User: The target is eL22, a protein of the eukaryotic large ribosomal subunit: MTSKTVAKGGSAKTNKKAPQKQKYIIDASSPSRDSIFDSAAFEKFLHDKIKINGRPGQLGDVVTITRSDDHKITITTSTHVFSKRYMKYLTKKFMKKKKIRDWLRVVSTDPHSYEIRYFNISNEAEDDEEE

The starting binder is a nanobody, numbered sequentially along its chain: DVQLVESGGGSVQAGGSLRLSCAASGKTRGIFYYGWFRQAPGKEREGVAAGLVVLGKTYYADSVKGRFTVSLDNAENTVYLQMNSLKPEDTALYYCAATLRYTKRPLLPEEYGYWGQGTQVTVSS

Computed backbone of the complex, before any changes:
Amino acid sequence: MTSKTVAKGGSAKTNKKAPQKQKYIIDASSPSRDSIFDSAAFEKFLHDKIKINGRPGQLGDVVTITRSDDHKITITTSTHVFSKRYMKYLTKKFMKKKKIRDWLRVVSTDPHSYEIRYFNISNEAEDDEEE
Amino acid sequence: DVQLVESGGGSVQAGGSLRLSCAASGKTRGIFYYGWFRQAPGKEREGVAAGLVVLGKTYYADSVKGRFTVSLDNAENTVYLQMNSLKPEDTALYYCAATLRYTKRPLLPEEYGYWGQGTQVTVSS
Repeated sequence: MTSKTVAKGGSAKTNKKAPQKQKYIIDASSPSRDSIFDSAAFEKFLHDKIKINGRPGQLGDVVTITRSDDHKITITTSTHVFSKRYMKYLTKKFMKKKKIRDWLRVVSTDPHSYEIRYFNISNEAEDDEEE
Repeated sequence: DVQLVESGGGSVQAGGSLRLSCAASGKTRGIFYYGWFRQAPGKEREGVAAGLVVLGKTYYADSVKGRFTVSLDNAENTVYLQMNSLKPEDTALYYCAATLRYTKRPLLPEEYGYWGQGTQVTVSS
């Protein structure tokens, strides 16, 4: 099996020359207040699944994850380490693991934010899976 | 494109029991609620019971609490209404309904977009 983790474990995958702080917000407020989305479990999932230098759970000072009282998850980085799309991927992975994917979707609300919304028929153009 | 087929209606004496079934087919993925509704002649359709699929939470009209139980068989996409201690006032055409929309008011008929044809329940005194 050709492992993608062998040669690609370094933190310099994006190869950006200038370090830049990143901030992403995932707003899970609506379904979390209804007890459908467990925002505390999501915070822990991100902490455990985000890899720095191939090591999960060792975010150190590079990545900070916080959760507000209104169920907004903020991910702050000291340097460029991952994309907004990586945050969407992890969010969808969490939703699949918790078997809530059929009722919730992840919507980009601005260049640095996602909102978790209830699925409805009128938004047929939004797919669960890109590609 | 959700199709709902009710069964289990009939005639019983007051105090008796009936169990209604509703088989769902088609694009059932993502249904938030199944609901049971009823309409007696000359009256408006009213909510009886509903179930939130993702959490299994149930909702009942005050008039049926303690007598009716809604349940869901996830494997068969079938929802049931167990009706015990039936009264003549329960006589109505009973409908199964489904909605793909989250709502905090799952006993309101206007929240539902898919409806069965109904099954008659008649309770004689």

Where does it sit?

Reply: Its three CDR loops meet a patch of target helix, loop and strand around Trp103. All structures and binding effects here are computed predictions, not laboratory measurements.

User: In CDR3, binder Tyr102 hydrogen-bonds to target Asp34 and packs against Asp34, Ile36 and Tyr118. Does Y102V tighten or loosen binding?

Reply: Loosens it, by the look of the prediction, so tyrosine stays. No reliable pose emerges, perhaps because valine is too short to span those residues.

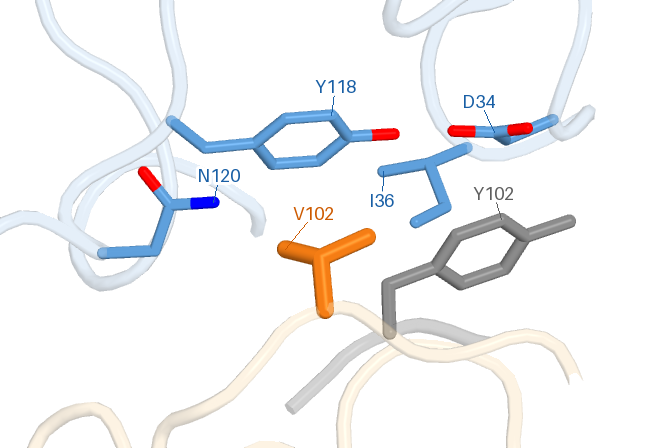
Y102V near target Asp34, Ile36 and Tyr118, with the old side chain gray, the new one orange and target residues blue. Each close-up shows one of several predicted models, with close polar atoms joined by dashes; some don't hold up in repeat predictions, and the text doesn't count them.

User: Gly30 in CDR1 only grazes target Asp102 and Trp103. Is G30R favourable or unfavourable?

Reply: Favourable, as modelled, and it joins the running best. The pose shifts, and arginine hydrogen-bonds to the target's Asp102 backbone while packing against Asp102 and Phe119. Its length probably reaches surface that glycine cannot.

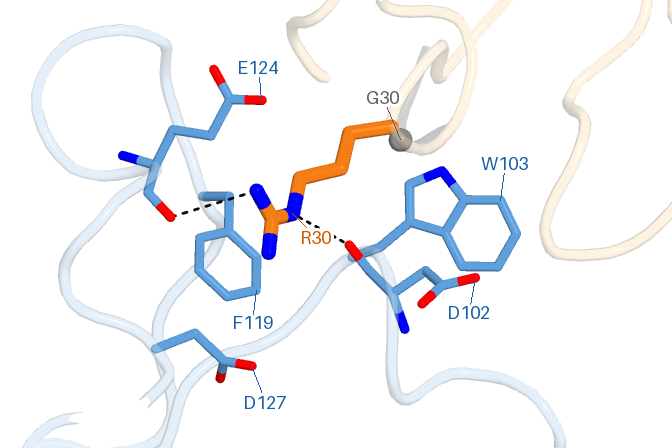
G30R near target Asp102, Trp103 and Phe119.

User: The binder's Ile31 makes a backbone hydrogen bond with target Trp103. How would affinity compare with I31A?

Reply: Predicted affinity is far lower, with no dependable pose, so isoleucine stays. Alanine can make the same backbone bond, so the contacts don't explain this; isoleucine may support the loop's shape.

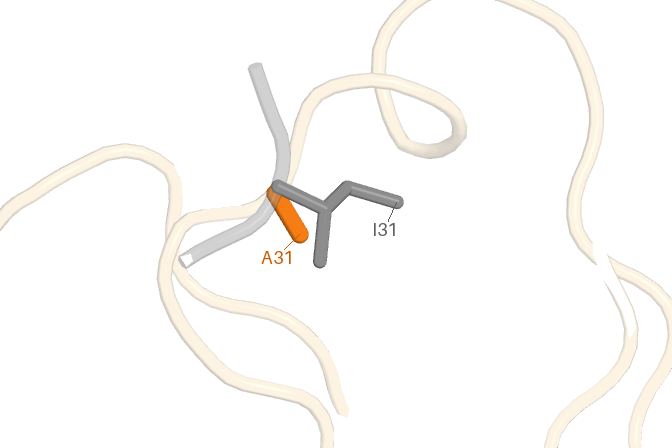
I31A, with no target residue close enough to draw.

User: Phe32 in CDR1 rests against target Trp103 and Tyr118. Where does F32M land relative to the running best?

Reply: Above it in the predictions, and the change is kept. Methionine touches the same two residues, but its flexible chain may fit their rings better.

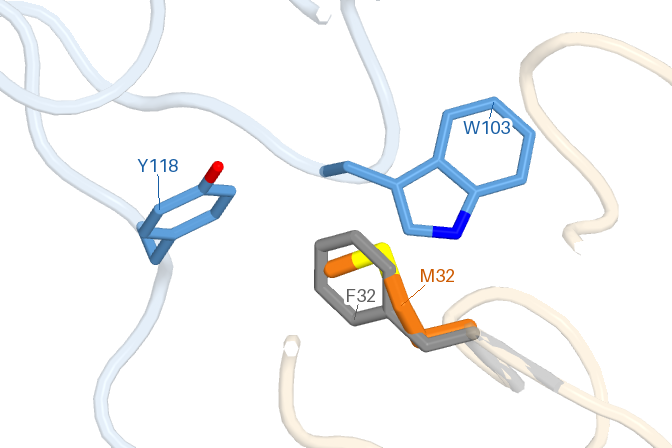
F32M beside target Trp103 and Tyr118.

User: Leu52 in CDR2 just brushes target Ile36. Is the L52M design a weaker or stronger partner?

Reply: Apparently neither, as computed, so leucine remains. Methionine packs against Ile36, but the closer contact seems to add little.

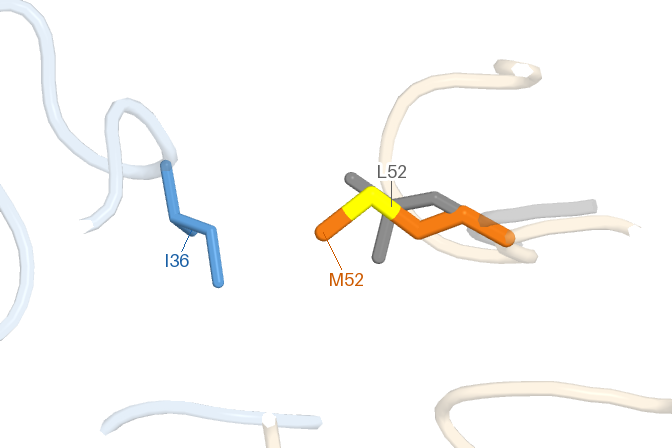
L52M beside target Ile36.

User: Arg101 in CDR3 lies against target Ile121. Would R101K hurt the binder's grip?

Reply: No, binding is expected to hold about steady, and the running best is unchanged. Lysine makes no lasting target contact, suggesting that arginine's contact matters little.

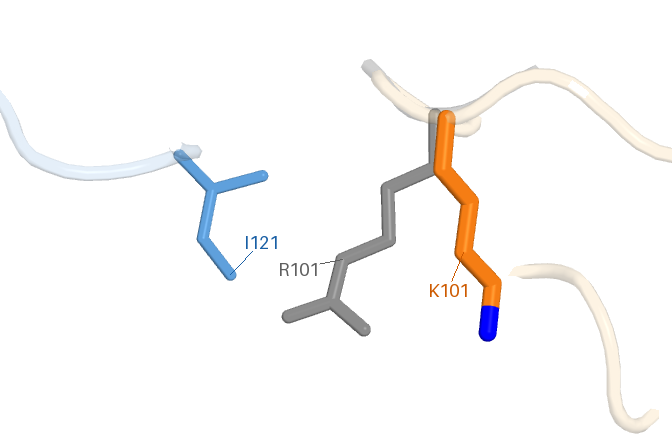
R101K near target Ile121.

User: Gly113 in CDR3 has no stable contact with the target. Does G113A tighten or loosen binding?

Reply: Seemingly neither in the model, so glycine stays. Alanine makes no stable contact either, and its methyl group appears to be tolerated.

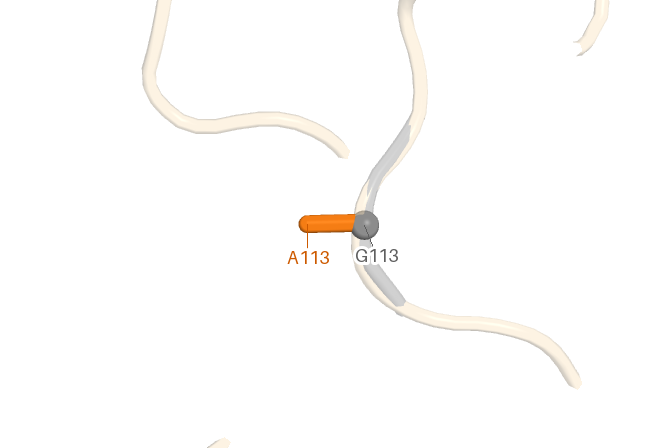
G113A, with no target residue within drawing range.

User: Binder Arg30 retains its contacts with target Asp102 and Phe119 and now also forms a salt bridge with Asp128. Is R30V favourable?

Reply: It is predicted to be strongly unfavourable and is dropped. The model finds no convincing pose. Like glycine, valine lacks the reach and positive charge that seem to suit this acidic area.

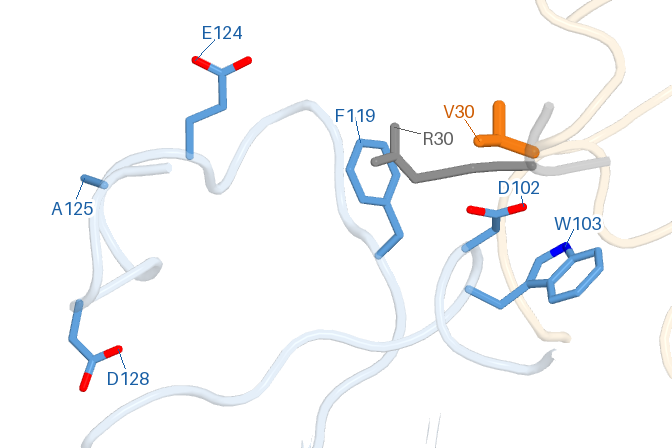
R30V near target Asp102, Phe119 and Asp128.

User: Val54 in CDR2 packs against target Ile36, Ile100 and Trp103. What happens to affinity with V54R?

Reply: Computed affinity is higher, making this the running best. Arginine packs against target Lys99 and Trp103, hydrogen-bonds to the Lys99 backbone and forms a salt bridge with Asp102.

Its binder neighbours adjust: Met32 gains target Ile36, Leu52 gains Trp103, and Leu55 trades Ile36 for Ile100. Both the polar anchoring and the repacking may help.

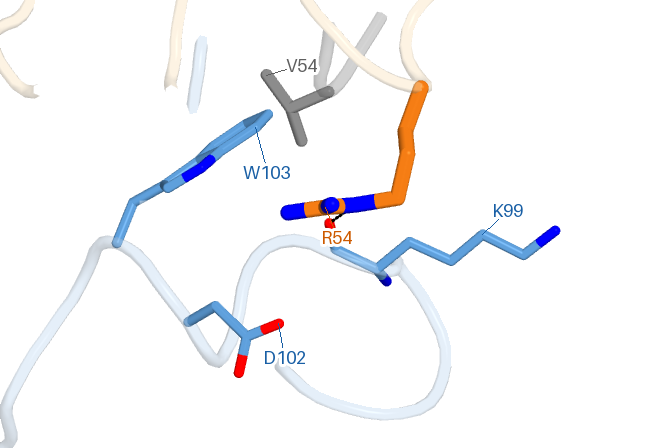
V54R near target Lys99, Asp102 and Trp103, with the old binder laid onto the new pose.

User: Binder Met32 now touches target Ile36, Trp103 and Tyr118. Where does M32F land?

Reply: Below the running best, as modelled, so methionine stays. Phenylalanine touches the same three residues, but binder Val53 loses contact with Trp103. The rigid ring may disturb the surrounding packing.

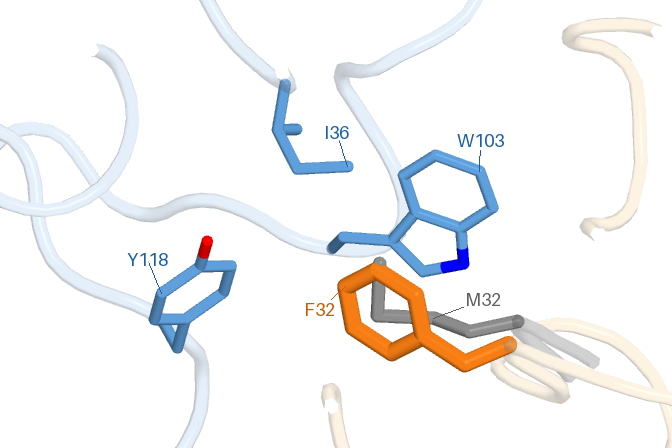
M32F among target Ile36, Trp103 and Tyr118.

User: Leu55 in CDR2 sits against target Ile100 and Trp103. Does L55V make a weaker or stronger partner?

Reply: Much weaker, the prediction suggests, so it is set aside. Valine keeps only Trp103, and binder Arg54 loses its hydrogen bond to the target's Lys99 backbone. Leucine's reach to Ile100 probably steadies the loop.

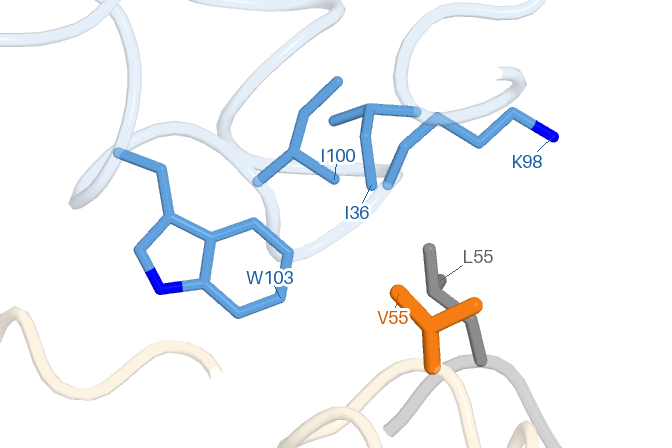
L55V near target Ile100 and Trp103.

User: Binder Arg54 contacts target Lys99, Asp102 and Trp103. Would R54I hurt the grip?

Reply: Yes, it is expected to weaken binding, and arginine stays. Isoleucine packs against Ile36, Ile100 and Trp103, as valine did, and the neighbours' repacking reverses. Hydrophobic contact apparently cannot replace arginine's hydrogen bond and salt bridge.

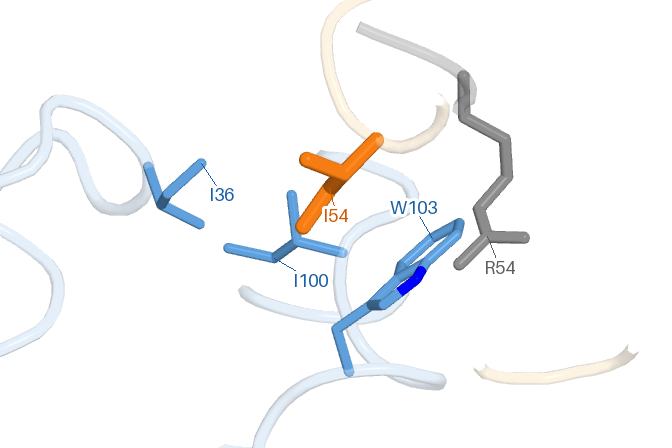
R54I near target Ile36, Ile100 and Trp103, with the old binder overlaid on the new pose.

User: Binder Tyr102 still packs against target Asp34, Ile36 and Tyr118, though without its hydrogen bond. Does Y102L tighten or loosen binding?

Reply: It loosens modelled binding greatly and is not kept. Leucine touches the same residues, while binder Leu55 gains target Ile36 and Leu52 loses Trp103. Taken with the valine result, this suggests the position needs a broad aromatic ring.

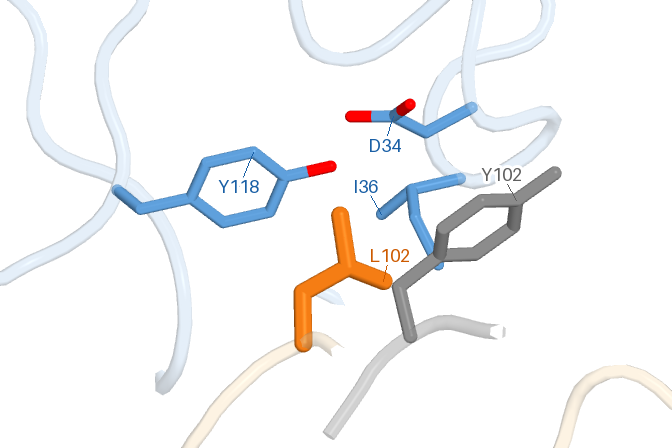
Y102L beside target Asp34, Ile36 and Tyr118.

User: Binder Met32 spans target Ile36, Trp103 and Tyr118. Is M32L favourable or unfavourable?

Reply: Very unfavourable in the predictions, so methionine remains. Leucine touches only Trp103, and binder Leu52 loses that same residue. With phenylalanine also trailing, a long, unbranched chain seems to fit best.

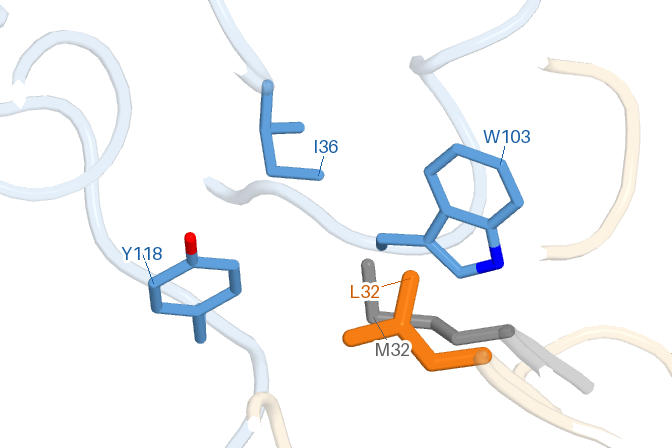
M32L near target Ile36, Trp103 and Tyr118.

User: Arg29 in CDR1 packs against target Asp102 and forms a salt bridge with it. How would affinity compare with R29Y?

Reply: Expected affinity is lower, so arginine is retained. Tyrosine keeps the packing but has no positive charge, and the lost salt bridge is the likely cost.

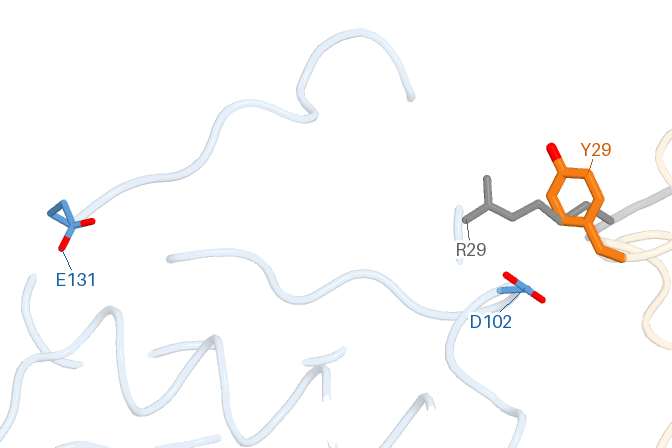
R29Y near target Asp102 and Glu131.

User: Binder Leu52 now packs against target Ile36 and Trp103. Where does L52M land in this setting?

Reply: Below the running best, by prediction, so leucine stays. Methionine touches only Ile36. The change looked neutral earlier, probably because leucine had no Trp103 contact to lose until V54R arrived.

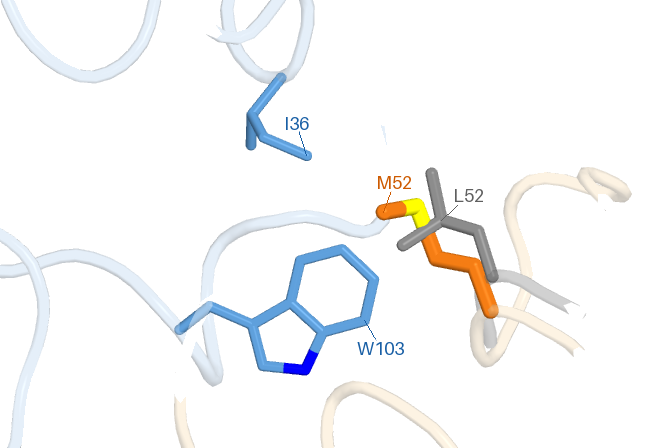
L52M near target Ile36 and Trp103.

User: Which design is best overall?

Reply: The one carrying G30R+F32M+V54R: DVQLVESGGGSVQAGGSLRLSCAASGKTRRIMYYGWFRQAPGKEREGVAAGLVRLGKTYYADSVKGRFTVSLDNAENTVYLQMNSLKPEDTALYYCAATLRYTKRPLLPEEYGYWGQGTQVTVSS

It is predicted to bind far better than the start, with moderate confidence in the modelled interface.

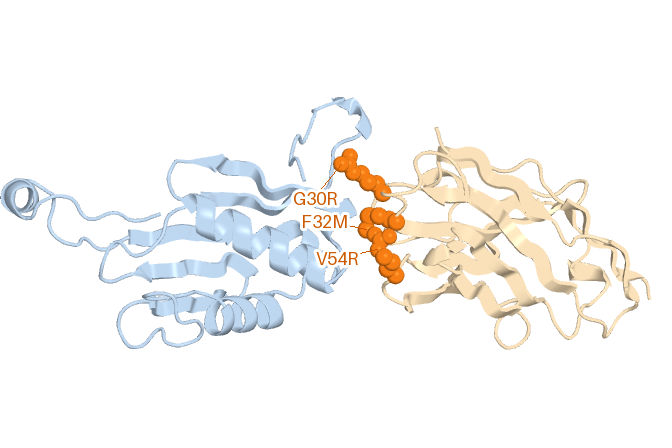
The final complex, with the target pale blue, the binder pale orange and side chains that differ from the start as orange spheres.

User: What does this target want from a binder?

Reply: The predictions favor close packing around target Trp103, Ile36, Ile100 and Tyr118. On the binder, that means flexible Met32, leucines at 52 and 55, and aromatic Tyr102, with Ile31 retained where the backbone bonds to Trp103.

They also favor long, positive side chains at the edge. Binder Arg29 and Arg54 pair with target Asp102, and Arg54 reaches the Lys99 backbone. Arg30 is preferred too, although in the final model it only packs against Phe119.

They argue against shrinking binder positions 31, 55 or 102, putting leucine or phenylalanine at 32 or methionine at 52, and replacing those three arginines with uncharged residues. Binder positions 101 and 113 appear indifferent to the mild changes tried.